# A minibinder interface with 8816_t:CDS:1

The target was 8816_t:CDS:1, from Glomeromycetes.

Target sequence: MVNIIEKQQENKELLNEIELLKQQLADKDRELNDYKNTEVNEQEEAEFKQNATERIHQMLVEMRNSLMHDYNWKEKENLEEVVERIVIDHFESTELATDLLKD

Starting binder: DSPDEKRERRKKRRLKVLKKAIGSILYKIMRIVKNVLDESGDDDGDPGSDEEILEKILDAIGDLASLAAEIVADAVDEEEEELEEEEEEEE

The predicted pose of the binder on its target:
């Protein structure tokens, strides 16, 4: 009768509402996971910056010490070329990228 | 994307940052050397002048080392700007 049909329509509408709520919950869960991943990425980036800063600082100190040692050499009128070579050699021979890119 | 693809993309980005930072450092050091030599370029064979020139260069490199955090931060910012430009240029 009409009451039975009305009850069946109410059940169908409730099931549709339940399905919509399940979809909204799944969407919120994805949003929460994206937020957590963003926070982890920011922490990993800060760690990379700190490690890169420390290794670059160490490399510049080592480069300065190397240049000081070479200062006692004979080619004083070619000082610019000696400094350029030492700087380039330190950057090309360093394993800076290997340590900082390991993951 | 898969975890391996995300890891590889992060490594490429970090490599670009390191190359920018190293390139900036090289440029700044060579500028320091050139400026110090230009200031002292007319010295006539004074042996103490060469030692003074080297000391100025060593001091400037030491100052540059204390700026390492700013150099890295600038390289990170520059790489982020390049990524944004690449995304805008994609079809």
């Amino acid at each position: 009768m009409v009451n039975i049909i009305e009850k069946q329509q109410e059940n169908k509408e409730l099931l549709n509402e339940i399905e919509l709520l399940k979809q909204q919950l799944a969407d919120k869960d994805r949003e929460l996971n994206d937020y957590k991943n963003t926070e982890v990425n920011e922490q990993e980036e800060a760690e990379f910056k700190q490690n890169a800063t420390e290794r670059i600082h160490q490399m510049l100190v080592e480069m300065r010490n190397s240049l000081m040692h070479d200062y006692n050499w004979k080619e004083k009128e070619n000082l610019e070329e000696v400094v350029e070579r030492i700087v380039i050699d330190h950057f090309e021979s360093t394993e800076l990228a290997t340590d900082l890119l390991k993951d | 994307d898969s975890p391996d693809e995300k890891r590889e993309r992060r490594k490429k980005r970090r490599l670009k940052v390191l190359k920018k930072a190293i390139g900036s450092i090289l440029y700044k050091i060579m500028r320091i050397v050139k400026n110090v030599l230009d200031e002292s370029g007319d010295d006539d064979g004074d042996p103490g002048s060469d030692e003074e020139i080297l000391e100025k260069i060593l001091d400037a490199i030491g100052d540059l080392a204390s700026l390492a955090a700013e150099i890295v931060a600038d390289a990170v910012d520059e790489e982020e700007e390049e990524l944004e430009e690449e995304e805008e240029e994609e079809e």

All structures and outcomes described here were computed rather than measured, and reflect assessments of a predicted interface.

## Packing along the two binder helices

Mutant 1 swapped binder leucine 18 to methionine, leucine 58 to aspartate, isoleucine 61 to tryptophan and alanine 65 to leucine. In silico it matched its parent, the starting design, which was retained. Met18 left target Phe48, Ala97 and Leu100 for Ala52 and Ile56, while Asp58 traded packing on target Arg64 and Leu67 for a salt bridge to Arg64. Trp61 settled against target Leu60, Met63, Arg64 and Leu67, and Leu65 reached target Val61. Losses elsewhere may have offset these gains.

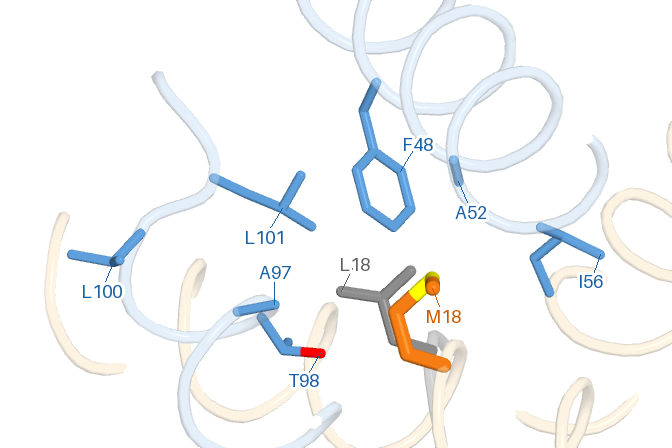
Leucine 18 to methionine near target Phe48, Ala52 and Ile56, with the old side chain gray, the new one orange and target residues blue. The close-ups each come from a single predicted structure, whose polar contacts are dashed; the text follows the consensus of the predictions, so the two can differ.

Mutant 2 combined arginine 7 to phenylalanine, leucine 18 to glutamine, glutamate 51 to glutamine and alanine 68 to lysine. It severely underperformed the parent in silico, yielding no reliable pose. Binder Arg7 had formed a salt bridge with target Asp103, and Ala68 had rested on target His57. Replacing Leu18 with a polar amide in a hydrophobic patch was one plausible cause.

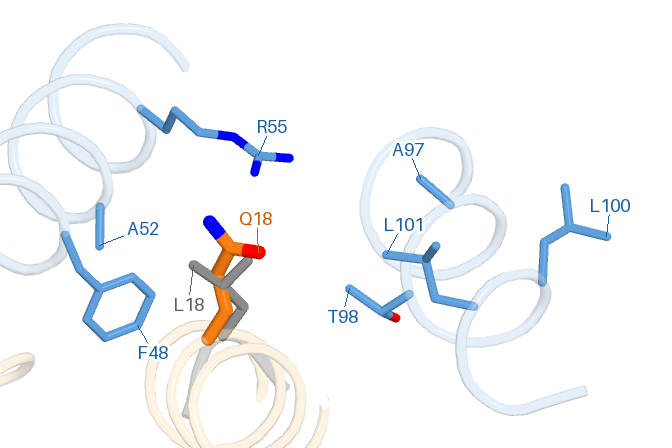
Leucine 18 to glutamine near target Phe48, Ala97 and Leu100.

With lysine 34 to arginine and alanine 65 to lysine, mutant 3 underperformed in silico. Binder Arg34 gained a salt bridge to target Glu80, and Lys65 added target Val61 to the existing His57 and Leu60 contacts. However, binder Ile25 lost target Leu60 and Phe91. A charge may have suited this largely nonpolar site less well than alanine or leucine.

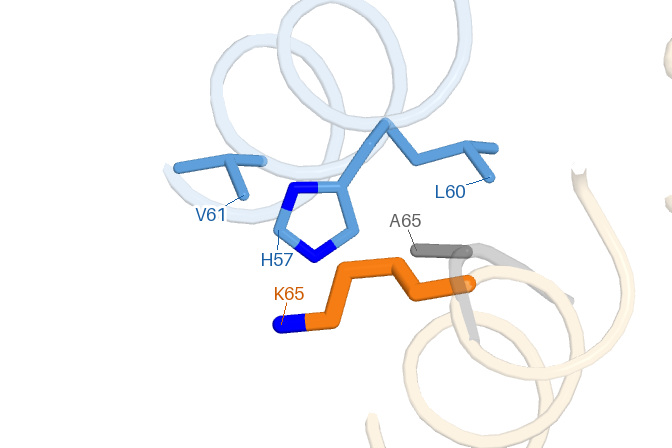
Alanine 65 to lysine beside target His57, Leu60 and Val61.

Mutant 4 carried arginine 14 to phenylalanine, leucine 54 to valine, isoleucine 57 to valine and valine 72 to leucine. It underperformed by a wide margin in silico, and its placement was uncertain. Binder Arg14 had hydrogen bonded to the backbone of target Glu44, which phenylalanine could not do. Leu54 had contacted target Tyr71, and Val72 target Lys49 and Ala52, but the responsible swap could not be identified.

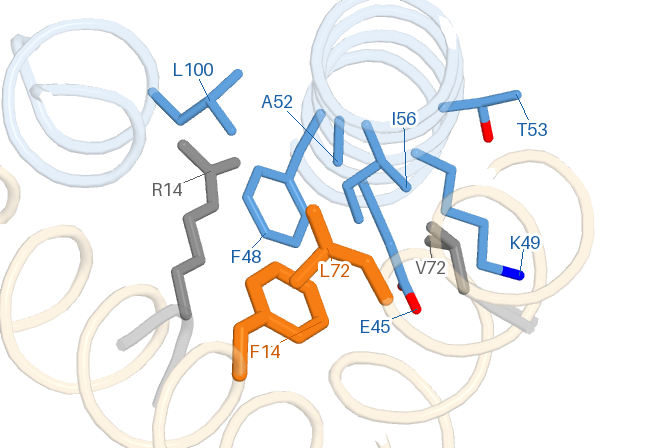
Valine 72 to leucine and arginine 14 to phenylalanine, laid onto the parent's pose near target Phe48, Lys49 and Ala52.

## Helix 1 and the surfaces around target Phe91 and Phe48

Mutant 5, isoleucine 22 to leucine with leucine 37 to phenylalanine, outperformed the starting design in silico and became the parent. The pose shifted, with binder Leu22 keeping target Phe91 and exchanging Leu96 for Met59 and Thr94. Where Leu37 had met only target Glu80, Phe37 also covered Leu79 and Val83. Both swaps plausibly improved the hydrophobic fit, although their contributions were not separated.

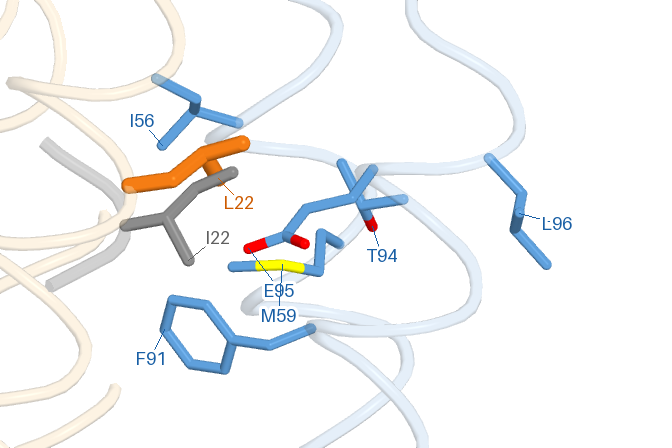
Isoleucine 22 to leucine among target Met59, Phe91, Thr94 and Leu96.

Mutant 6 introduced arginine 14 to methionine, leucine 26 to lysine and aspartate 50 to glutamine. Its performance in silico was essentially unchanged, so the parent stood. Binder Met14 packed on target Glu45 and Phe48 but gave up arginine's bonds to Glu44 and Glu45. New polar links, from binder Arg10 to target Asn41 and binder Lys19 to target Asp99, may have compensated. Lys26 and Gln50 preserved contact with target Phe91 and Leu79, respectively.

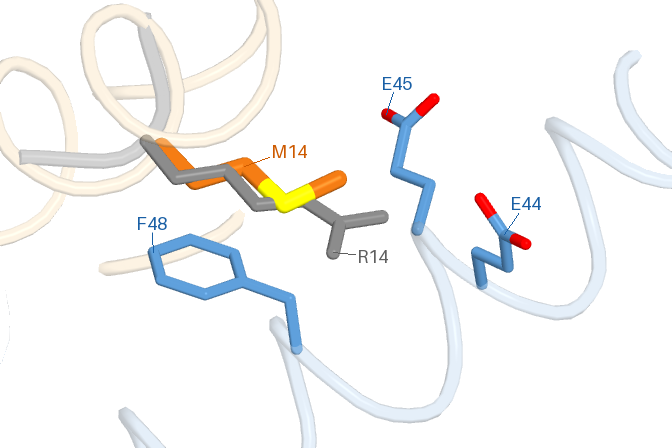
Arginine 14 to methionine near target Glu44, Glu45 and Phe48, with the old binder laid onto the new pose.

Leucine 15 to isoleucine, valine 33 to leucine and aspartate 50 to alanine gave mutant 7, which ran level with the parent in silico and was set aside. Binder Ile15 reached target Leu101, and Leu33 added target Glu84 to its Val83 contact, whereas Ala50 only grazed target Trp73 and Leu79. Small gains and losses in packing appeared to cancel.

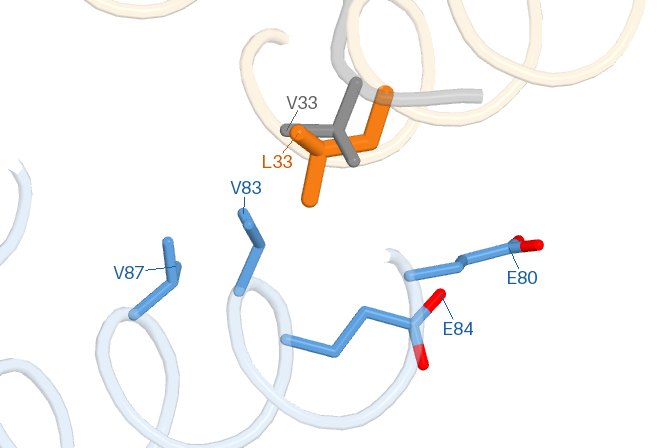
Valine 33 to leucine near target Val83 and Glu84.

In mutant 8, the swaps were valine 17 to alanine, leucine 26 to lysine and alanine 73 to serine. This design outperformed the parent in silico and replaced it. Binder Ala17 relinquished target Phe48, while Ser73 gained a hydrogen bond to target Lys49. The pose shifted, and binder Arg14 now hydrogen bonded to target Asn41. Lys26 still lay on target Phe91, presumably through its aliphatic stem. Since Lys26 had also appeared in the neutral mutant 6, the other swaps were likelier contributors.

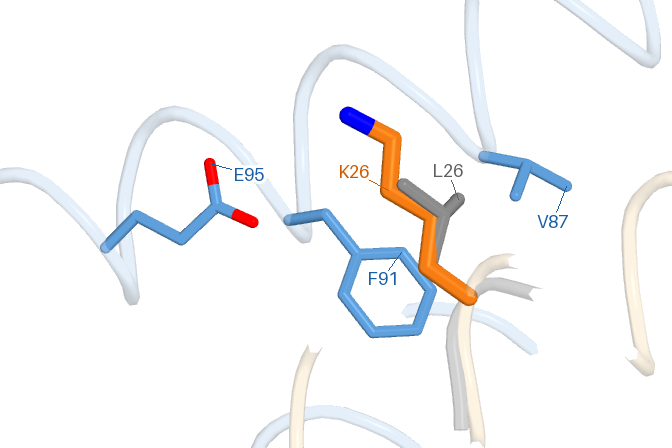
Leucine 26 to lysine near target Val87, Phe91 and Glu95.

Mutant 9 brought together arginine 14 to leucine, alanine 68 to tyrosine and valine 76 to tyrosine, and underperformed heavily in silico. Binder Leu14 kept its packing but lost the bonds to target Asn41 and Glu45. Tyr68 pressed against target Thr53, Ile56 and His57, while Tyr76 retained target Lys49 but lost Glu45 and Phe48. The salt bridge from binder Asp77 to target Lys49 also disappeared. Because methionine had been tolerated at position 14, crowding by the tyrosines seemed a reasonable additional explanation.

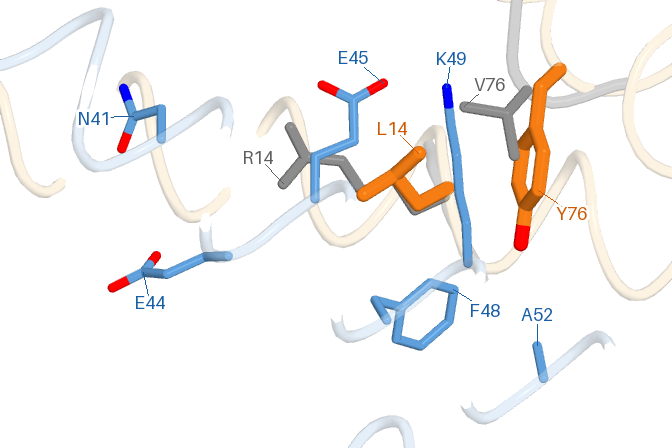
Arginine 14 to leucine and valine 76 to tyrosine near target Asn41, Glu45, Phe48 and Lys49.

## The flanks and central face of the interface

Mutant 10 comprised proline 3 to asparagine, leucine 15 to tryptophan, lysine 19 to glycine and aspartate 50 to tyrosine. Outperforming the parent in silico, it was carried forward. Binder Leu15 had packed only on target Thr98, but Trp15 also reached Phe48, Leu101 and Lys102. Tyr50 likewise extended from target Leu79 to Trp73 and Lys74. Asn3 made only glancing contacts, and Gly19 forfeited the salt bridge to target Asp99. The broad aromatic surfaces probably outweighed that loss.

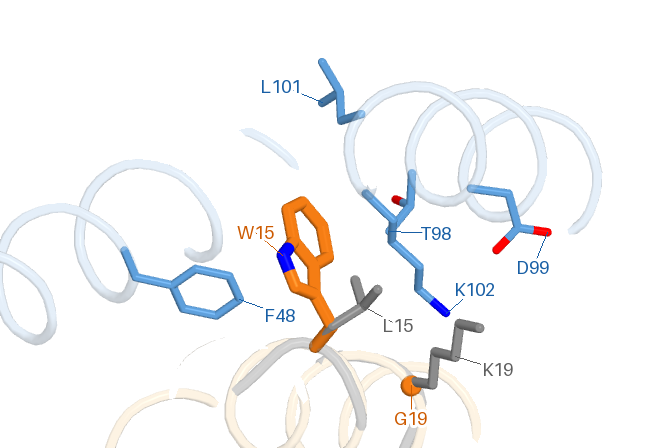
Leucine 15 to tryptophan and lysine 19 to glycine near target Phe48, Thr98, Asp99 and Leu101.

For mutant 11, methionine 30 to isoleucine and leucine 58 to glutamate made no appreciable difference in silico, and neither was kept. Binder Ile30 held target Glu84 and Val87 but lost Ile88. Glu58 preserved leucine's contacts with target Arg64, Leu67 and Met68. As with the earlier aspartate, the neighbouring arginine may have made an acid acceptable.

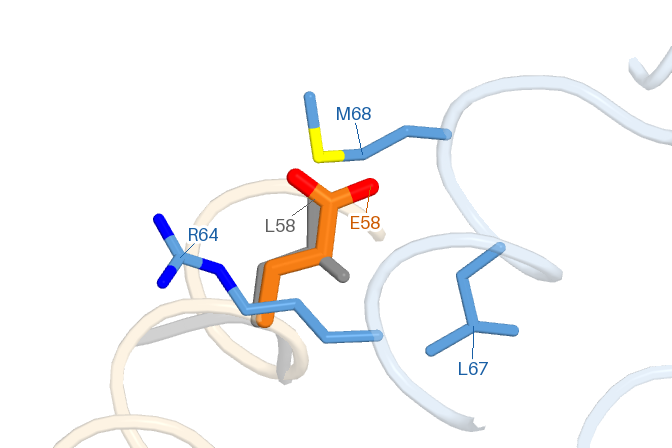
Leucine 58 to glutamate beside target Arg64, Leu67 and Met68.

Mutant 12 contained arginine 7 to lysine, leucine 22 to proline and phenylalanine 37 to tyrosine. It drastically underperformed in silico, and no dependable binding mode emerged. Binder Arg7 had paired with target Glu44, Phe37 had covered target Leu79, Glu80 and Val83, and Leu22 had nestled among target Ile56, Met59, Phe91 and Thr94. Proline was the leading suspect, since it lacks the backbone hydrogen bond donor that a helix needs.

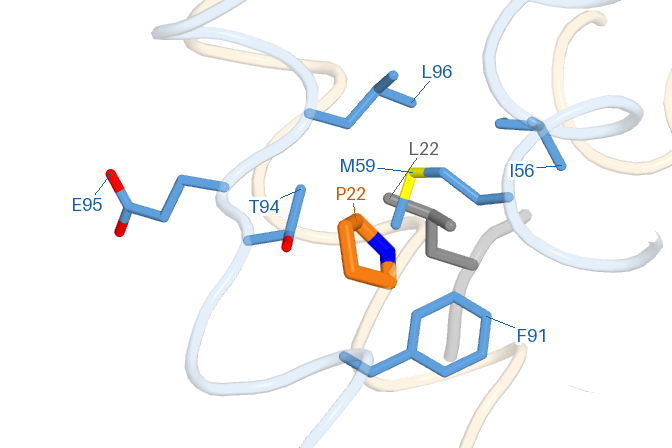
Leucine 22 to proline near target Ile56, Met59, Phe91 and Thr94.

Valine 33 to methionine, glutamate 51 to phenylalanine and aspartate 77 to asparagine defined mutant 13, which was on a par with the parent in silico and was not adopted. Binder Met33 moved from target Val83 to Glu84 and Val87, and Phe51 found no stable partner. Asn77 replaced the salt bridge to target Lys49 with a hydrogen bond while removing a like charge near target Glu45, possibly an even exchange.

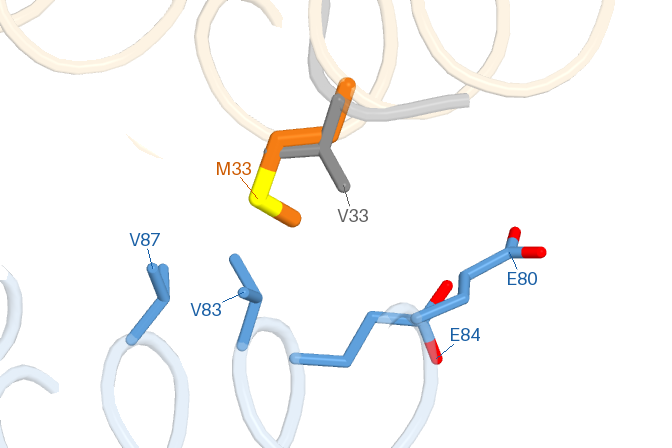
Valine 33 to methionine near target Val83, Glu84 and Val87.

## Helix 2 and the patch around target Val87

Mutant 14 swapped lysine 26 to phenylalanine, methionine 30 to alanine, tyrosine 50 to histidine and isoleucine 57 to phenylalanine. In silico, it underperformed the parent. Binder Phe26 stayed on target Phe91, and Phe57 packed on target Leu67, Val83 and Val87. However, Ala30 lost target Glu84, Val87 and Ile88, and His50 lost target Trp73 and Lys74. Those vacated surfaces may have explained the decline.

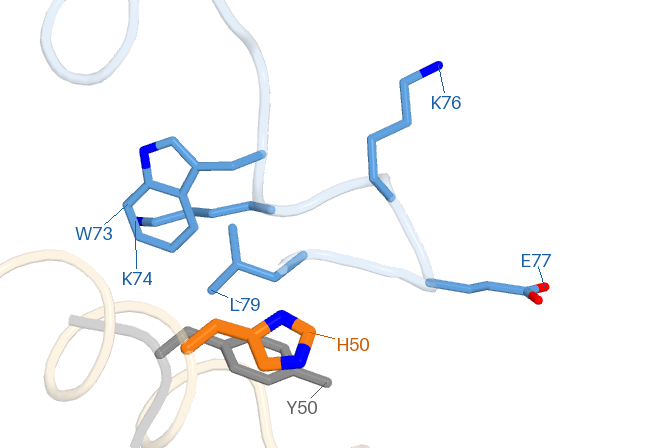
Tyrosine 50 to histidine near target Trp73, Lys74 and Leu79.

Mutant 15 paired alanine 68 to isoleucine with alanine 69 to arginine and held even in silico, leaving the parent in place. Both alanines had scarcely met the target. Binder Ile68 now packed on target Thr53, Ile56, His57 and Leu60, and Arg69 hydrogen bonded to target Gln50. Meanwhile, binder Leu18 lost target Ile56 and Leu22 lost target Met59, suggesting that one helix gained at the other's expense.

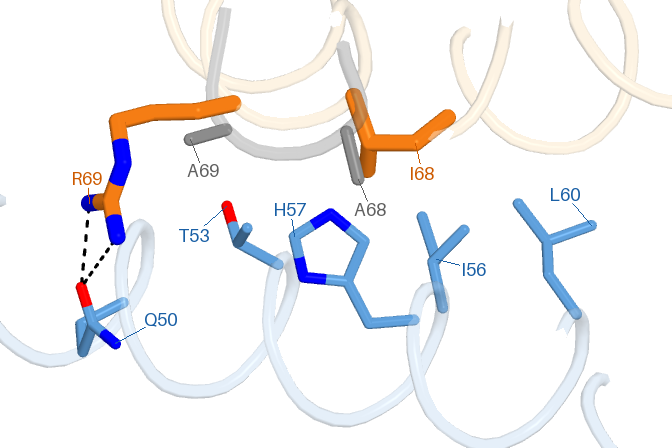
Alanine 68 to isoleucine and alanine 69 to arginine near target Gln50, Thr53, Ile56 and His57.

Methionine 30 to phenylalanine and isoleucine 57 to tryptophan produced mutant 16, which underperformed the parent in silico. Binder Phe30 kept all of methionine's partners, and Trp57 packed on target Leu67 and Val83, which isoleucine had only brushed. Although binder Leu22 lost target Thr94, the contacts did not clearly explain the result.

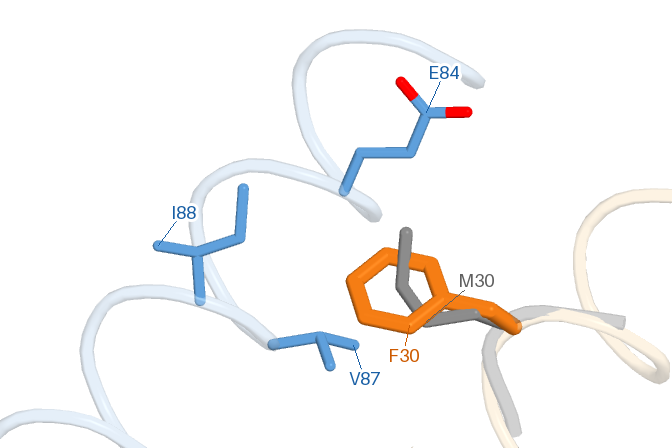
Methionine 30 to phenylalanine beside target Glu84, Val87 and Ile88.

## What the target wants from a binder

The best design was mutant 10, which incorporated the swaps of mutants 5 and 8. It far outperformed the starting binder in silico, and its interface was predicted with confidence.

Final binder: DSNDEKRERRKKRRWKALGKALGSIKYKIMRIVKNVFDESGDDDGDPGSYEEILEKILDAIGDLASLAAEIVSDAVDEEEEELEEEEEEEE

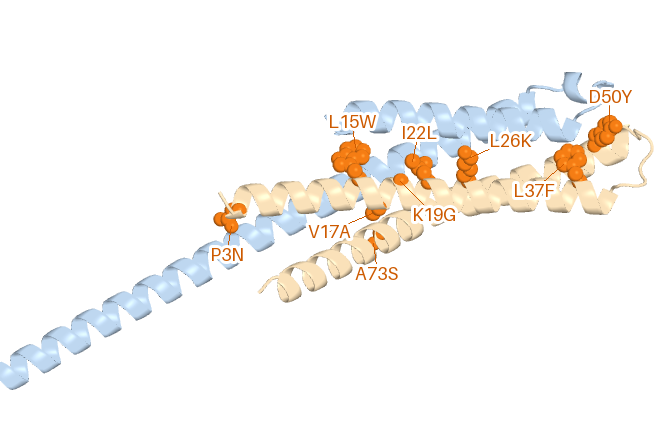
The whole final complex, with the target pale blue, the binder pale orange and side chains that differ from the start shown as orange spheres.

The predictions favored a continuous hydrophobic face. Binder Leu18, Leu22, Ile25, Ile29 and Met30 covered the target surface spanning Phe48, Ile56, Met59, Val87 and Phe91, while binder Leu54, Leu58, Ile61 and Ala65 lined the stretch from target Leu60 to Trp73. Aromatics were favored at the flanks, with binder Trp15 by target Leu101, and binder Phe37 and Tyr50 by target Leu79. Polar support came from binder Arg7 and Arg14, facing target Glu44 and Asn41, and from Ser73 and Asp77, facing target Lys49. Binder positions 26, 33 and 58 accepted varied side chains.

Although every swap was tested in combination, the predictions argued against proline at binder position 22, glutamine at 18, lysine at 65, alanine or phenylalanine at 30, and aromatics at 57, 68 or 76. They favored added bulk where it reached new target surface while leaving the central packing largely intact.